Student: Which surface does this 71-residue minibinder cover on its target, a UPF0033 domain-containing protein from Gammaproteobacteria?

The target sequence is MKRHNDKEYPPLSSEQASVAGIGHHADAQVDARGHRCPMPLLMAKRGLNGLETGQTLHLISTDAGSRRDFEIFAKQSGHELLQAVDVDDEFHFLLRKT

The starting binder is EAVRREVEELRKDFKMIVPFIFKAYGYSPGEQARIGKIYRAELRPYIRQVRREAAARAGIPAPADEADDDQ

Co-folded model of the target and the binder:
């Protein structure tokens, strides 16, 4: 997937997710780093479309407004925002499909 | 046909999230212009990538980009 800012990020790994305390519970991972609003939400929605009810998605974003975006998204969609963790300049979200 | 369905689903998803963005940031001409810029800079390339990926899964050449890429 191509990022808007053309920056290279290290591949997502279980170690990065474990440091954030999220990834060992996730059924899918979505790397939205380097993308601007609303692209992380779109990528999250697409990832959730591929999951069954009760499964979880781990998404990483670098867009500063992402926490507010995902809080509103979860409230309006009915999906659960189980965790939101900031690690340096990366924002990690764990969503559960409902 | 399968490729077109994947792109249509992606466009539907985008339309579903735009109201969430306006709720977060407000309905204003400035925010609408920003969304339009992101649509052209990021969404259109993303749609093109999804189209290419779907065609590769179907074992066919990527479809011509007649609907959105021309303008």
């Amino acid at each position: 997937m191509k990022r808007h800012n053309d920056k290279e990020y290290p591949p997502l790994s279980s170690e990065q997710a474990s440091v954030a305390g999220i990834g060992h519970h996730a059924d899918a991972q979505v790397d939205a780093r380097g993308h601007r609003c609303p692209m992380p939400l779109l990528m999250a929605k697409r990832g959730l479309n591929g999951l069954e009810t009760g499964q979880t998605l781990h998404l990483i974003s670098t867009d500063a407004g992402s926490r507010r975006d995902f809080e509103i998204f979860a409230k309006q969609s009915g999906h659960e925002l189980l965790q939101a963790v900031d690690v340096d300049d990366e924002f990690h979200f764990l969503l559960r499909k409902t | 046909e399968a490729v077109r369905r994947e792109v249509e689903e992606l466009r539907k998803d985008f339309k579903m999230i735009v109201p969430f963005i306006f709720k977060a940031y407000g309905y204003s001409p400035g925010e609408q212009a920003r969304i339009g810029k992101i649509y052209r800079a990021e969404l259109r390339p993303y749609i093109r990538q999804v189209r290419r990926e779907a065609a590769a899964r179907a074992g066919i050449p990527a479809p011509a980009d007649e609907a959105d890429d021309d303008q």

Tutor: It covers two helical stretches, M39 to N49 and R68 to S77, and the loop from H35 to P38. Hydrophobic target residues such as L41, L42 and F73 lie among charged ones, including K45, R46 and D69. The binder meets them with two helices. All structures here are computed, and every verdict on binding is a prediction from a modeled interface, not a measurement.

Student: What does D13L do in the binder's first helix?

Tutor: It ranks worse than the start. Binder D13 lies against target K45, forms a salt bridge with it and hydrogen-bonds to target N49. Leucine can make neither polar interaction, which probably explains the drop, though the mutant has no reliable pose to inspect.

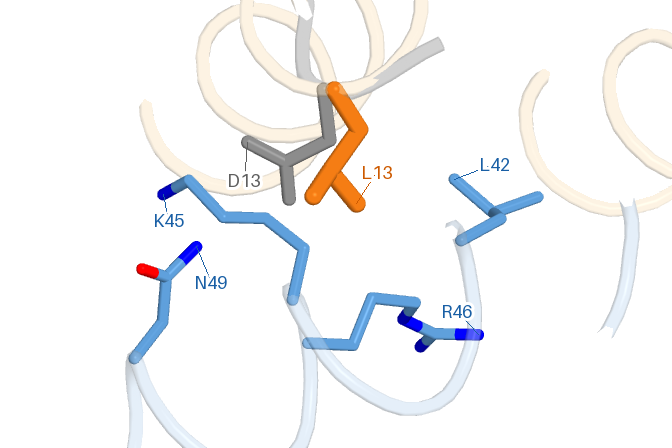
D13L is shown near target L42, K45, R46 and N49, with the old side chain gray, the new one orange and target residues blue. These views use one predicted model apiece and draw its polar contacts as dashes; the description keeps to bonds found in a majority of the models.

Student: How about E9F, M16I, K23I and I35M together?

Tutor: Predicted binding is weaker, so the start remains the running best. In the first helix, binder M16 rests on target K45, while E9 and K23 graze target N49 and Q76, respectively. I35, in the second helix, has no lasting contact. Hydrophobic replacements may suit those polar neighbors poorly, but the mutant's placement is uncertain and no single change can be blamed.

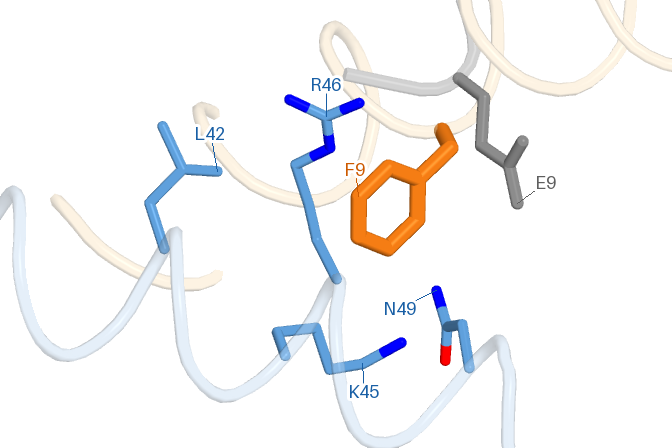
E9F is shown with target L42, K45, R46 and N49.

Student: And E42M, in the second helix?

Tutor: It ranks far better and becomes the running best. The glutamate touches target H4 and M39, hydrogen-bonds to H35 and pairs with R36. Methionine instead packs against target R36 and P38, suggesting that a flexible, nonpolar chain suits this loop. Elsewhere, binder L10, A24 and Y25 gain contacts with target R46, I72 and R68, respectively, while binder I17 and I38 leave P38 and binder L43 leaves M39. Some of the benefit may come from this wider resettling.

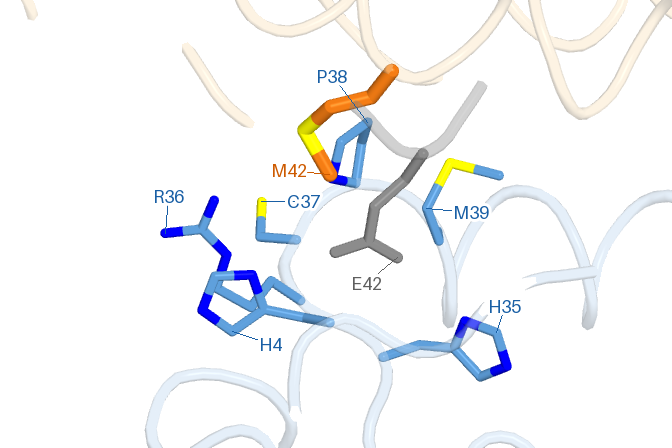
E42M is shown with target H4 and the stretch from H35 to M39.

Student: What happens on adding L10Y, F14I, A24V and Y46R?

Tutor: That mutant is far inferior by the score. The three first-helix positions keep their packing partners, although position 24 loses a backbone hydrogen bond to target R68. In the second helix, binder Y46 lies against target M1, M39, L42 and R46, hydrogen-bonding to the last. The new arginine abandons target L42 and R46 and bonds to H35 and the K2 backbone. Binder E6 also loses its salt bridge to target R46. Repulsion between the arginines is plausible, but the four changes cannot be separated.

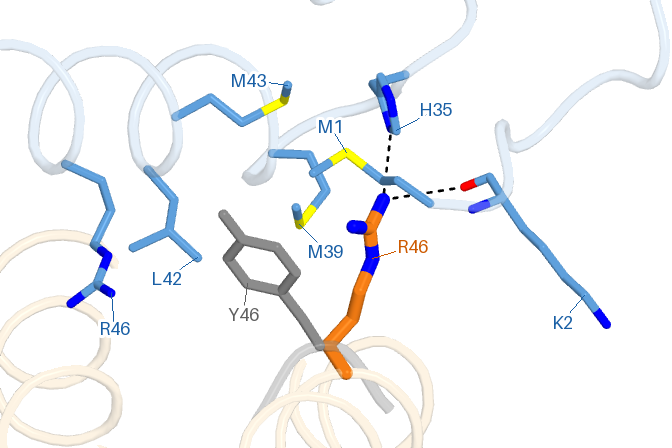
Binder Y46R is shown with target residues including K2, H35, M39, L42 and R46.

Student: What about I21F in the first helix?

Tutor: It underperforms the running best in silico. Isoleucine fits against target C37, P38 and L41, whereas phenylalanine keeps L41 and reaches toward D69, I72 and F73. Some contacts appear elsewhere, but binder L10, M16 and F20 lose theirs with target R46, K45 and F73, respectively. The bulky ring may displace its neighbors.

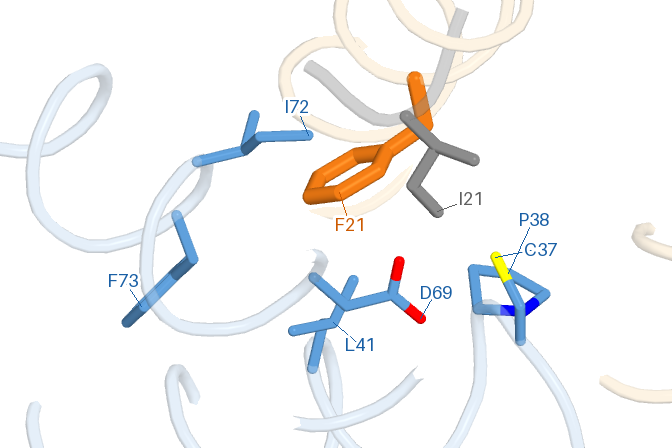
I21F is shown among target C37, P38, L41, D69, I72 and F73.

Student: How does Y25F compare?

Tutor: It is predicted to bind far worse. Binder Y25, late in the first helix, leans on target R68 and D69 and hydrogen-bonds to D69 and the G65 backbone. No dependable pose emerges for the mutant. Since phenylalanine lacks only the hydroxyl, that group probably helps anchor this end of the helix.

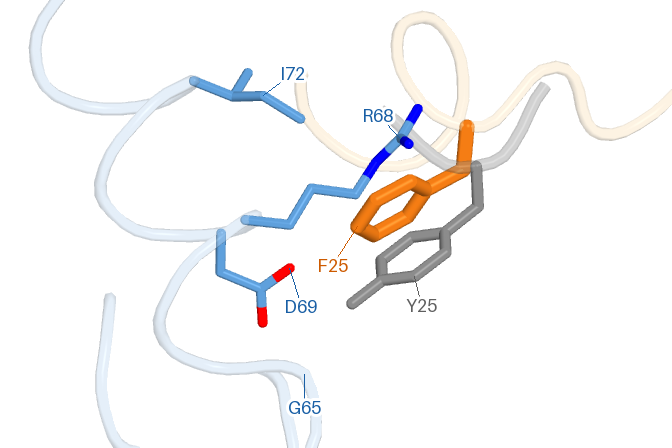
Y25F is shown with target G65, R68, D69 and I72.

Student: And L10K, earlier in that helix?

Tutor: Predicted binding is much weaker. Binder L10 nestles against target L42 and R46. Lysine would bring a positive charge beside a hydrophobic residue and an arginine, a likely mismatch, although this mutant cannot be placed with confidence.

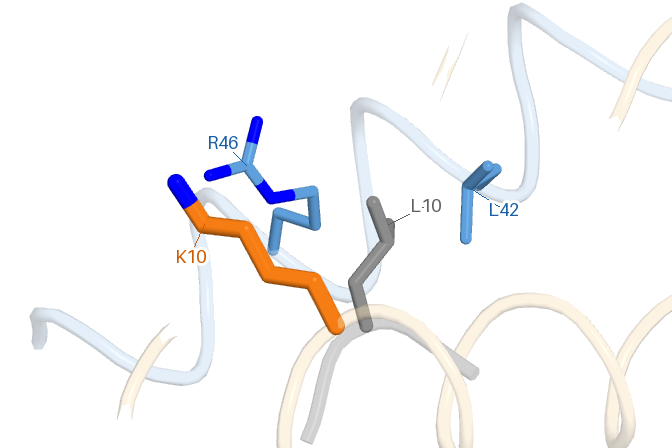
L10K is laid onto the earlier design's pose beside target L42 and R46.

Student: What does F20W do?

Tutor: It outperforms the running best in silico by a wide margin and is carried forward with E42M. This first-helix phenylalanine contacts target F73 and Q76. Tryptophan keeps both and extends to S77, so its larger ring probably covers that helix more fully. Binder Y25, M42 and Y46 also pick up target I72, M39 and M43, respectively. The gain comes even though binder M16 leaves target K45, M42 leaves target P38 and Y25 loses its bond to target G65.

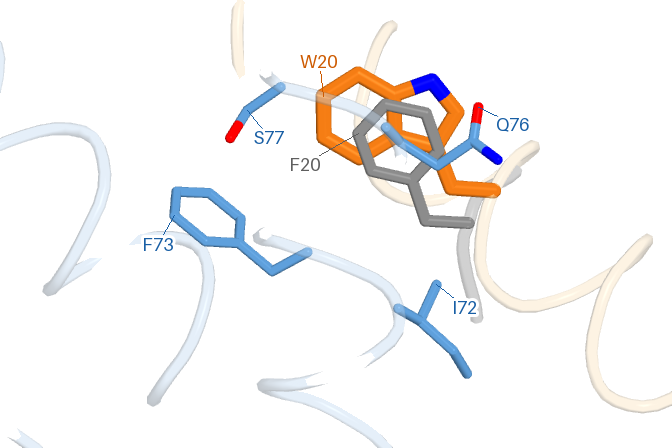
F20W is shown with target I72, F73, Q76 and S77.

Student: How does E9Q fare on that background?

Tutor: It ranks about the same and is not kept. Binder E9 now touches and hydrogen-bonds to target N49, while glutamine only brushes target K45 and N49. That bond appears dispensable, perhaps because water can replace it.

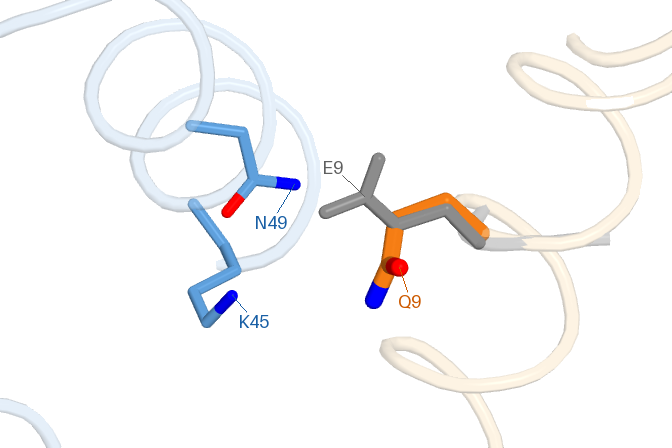
E9Q is shown near target K45 and N49.

Student: And E8R next door?

Tutor: Predicted binding is essentially unchanged, so the running best stands. Neither side chain makes steady contact with the target, which probably explains why reversing the charge matters so little.

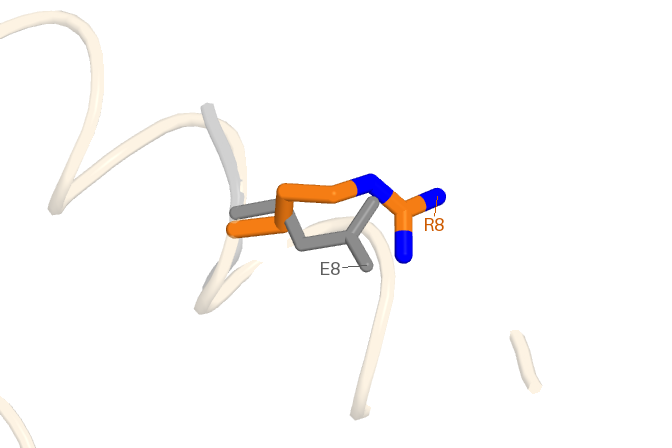
E8R is shown with no target residue close enough to draw.

Student: What about combining E6M, E9Q, F14L and Y39M?

Tutor: The combination ranks far worse. In the running best, binder E6 forms a salt bridge with target R46, F14 meets target L42, and Y39 in the second helix covers target C37 and P38. The changes remove that charge and both aromatic rings, and no trustworthy pose results. E9Q is tolerated alone, so suspicion falls on the other three without singling one out.

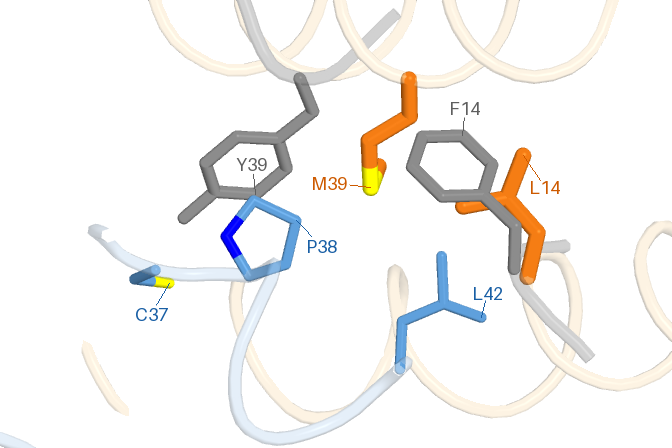
Binder Y39M and F14L are shown with target C37, P38 and L42.

Student: What comes of K15R?

Tutor: It is about level with the running best by the score and is set aside. This first-helix position keeps its positive charge, and neither lysine nor arginine consistently reaches the target.

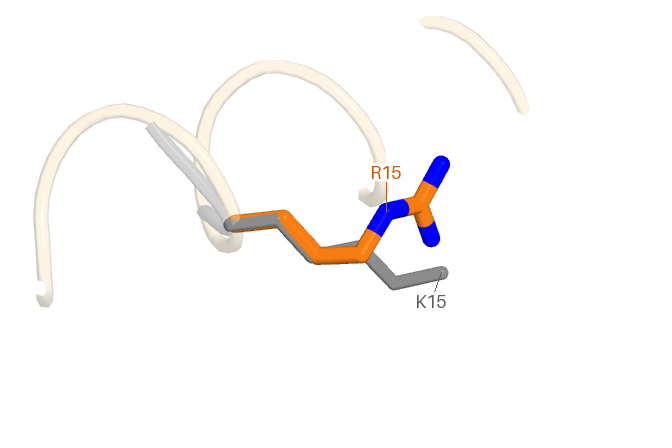
K15R is shown with no target residue within drawing range.

Student: How about E6D?

Tutor: It underperforms heavily in silico. Aspartate keeps the negative charge that binder E6 offers target R46 from the first helix, but is one carbon shorter. The salt bridge may need glutamate's reach, though without a reliable pose that remains an inference.

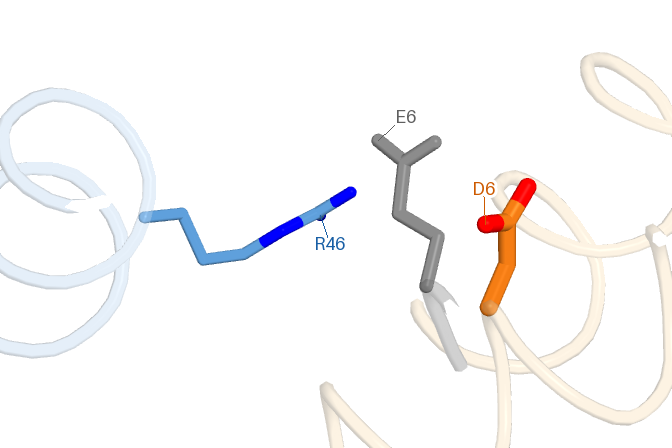
E6D is shown beside target R46.

Student: And E53I, in the second helix?

Tutor: This mutant is predicted to bind much worse. Binder E53 also forms a salt bridge with target R46, which isoleucine cannot do. The new arrangement is uncertain, but the result suggests that this arginine is best met by an acidic partner from each binder helix.

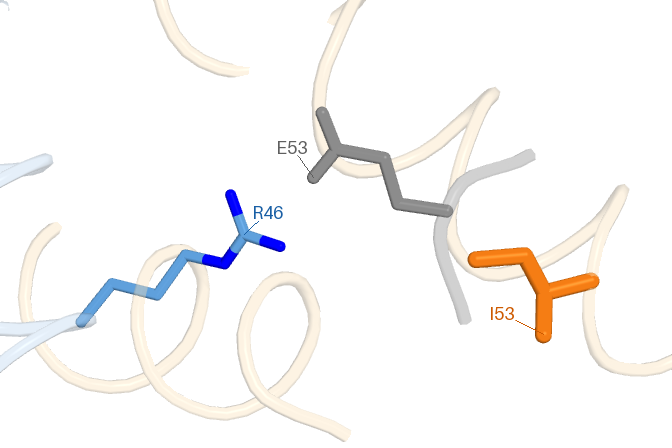
E53I is laid onto the earlier design's pose near target R46.

Student: What happens with E8R, E9Q, K15R and P45A together?

Tutor: Predicted binding is stronger, and all four changes join the running best. Binder positions 8, 15 and 45 have no stable target contact before or after, and Q9 again gives up the hydrogen bond to target N49. Binder M16 regains target K45 and I21 gains target I72, while Y46 loses target L42. These contacts do not clearly explain the result. The first three changes are each neutral alone, and replacing proline with alanine may steady the second helix, but no mutant isolates P45A.

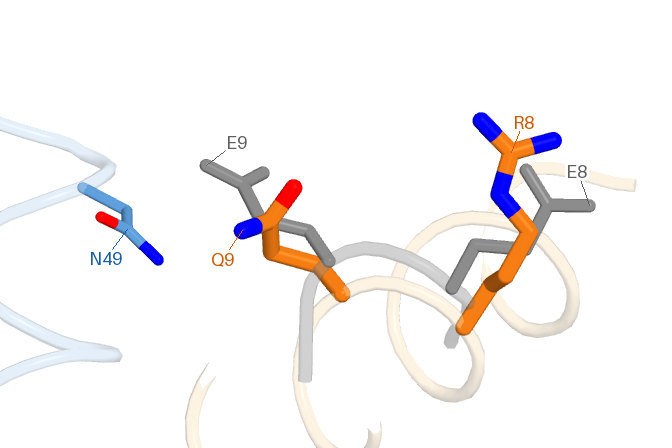
E9Q and E8R are shown with target N49.

Student: What does A24G do?

Tutor: It ranks about equally, so alanine stays. Glycine keeps the backbone hydrogen bond to target R68 but loses alanine's packing against target I72, while binder I17 gains contact with target F73. The methyl group seems to matter little, or its loss is offset.

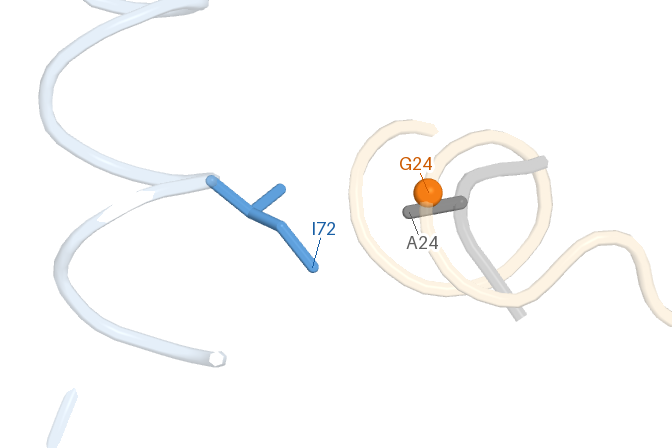
A24G is shown beside target I72.

Student: Which design is best overall?

Tutor: The one carrying E8R, E9Q, K15R, F20W, E42M and P45A. It ranks far better than the start, and its interface is confidently predicted.

Its sequence is EAVRREVRQLRKDFRMIVPWIFKAYGYSPGEQARIGKIYRAMLRAYIRQVRREAAARAGIPAPADEADDDQ

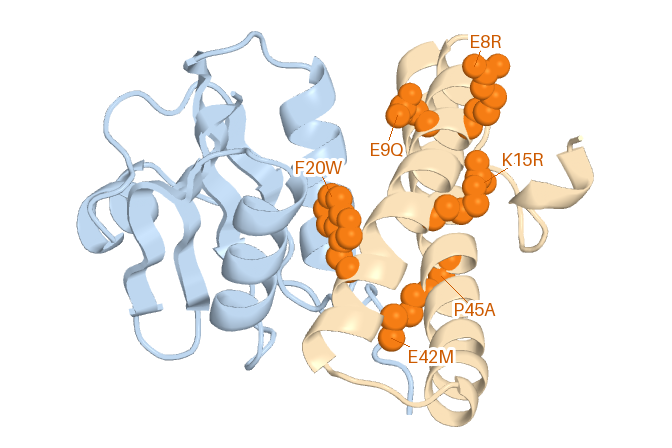
The whole final complex is shown with the target pale blue, the binder pale orange and side chains that differ from the start as orange spheres.

Student: So what does this target want from a binder?

Tutor: The predictions favor hydrophobic packing framed by well-placed polar groups. On the binder, that means tryptophan at 20 against target F73, Q76 and S77, methionine at 42 against target R36 and M39, leucine at 10, and isoleucine over phenylalanine at 21. They also favor glutamates at 6 and 53 for target R46, aspartate at 13 for target K45 and N49, and tyrosine at 25 for target D69. Binder F14, M16, I17, Y39 and Y46 add to the modeled packing, though none is changed alone.

Binder positions 8, 9, 15 and 24 tolerate the single changes tried, and alanine may suit 45 better than proline. The predictions argue against removing the acidic anchors, shortening E6, dropping the Y25 hydroxyl or bringing positive charge near target R46.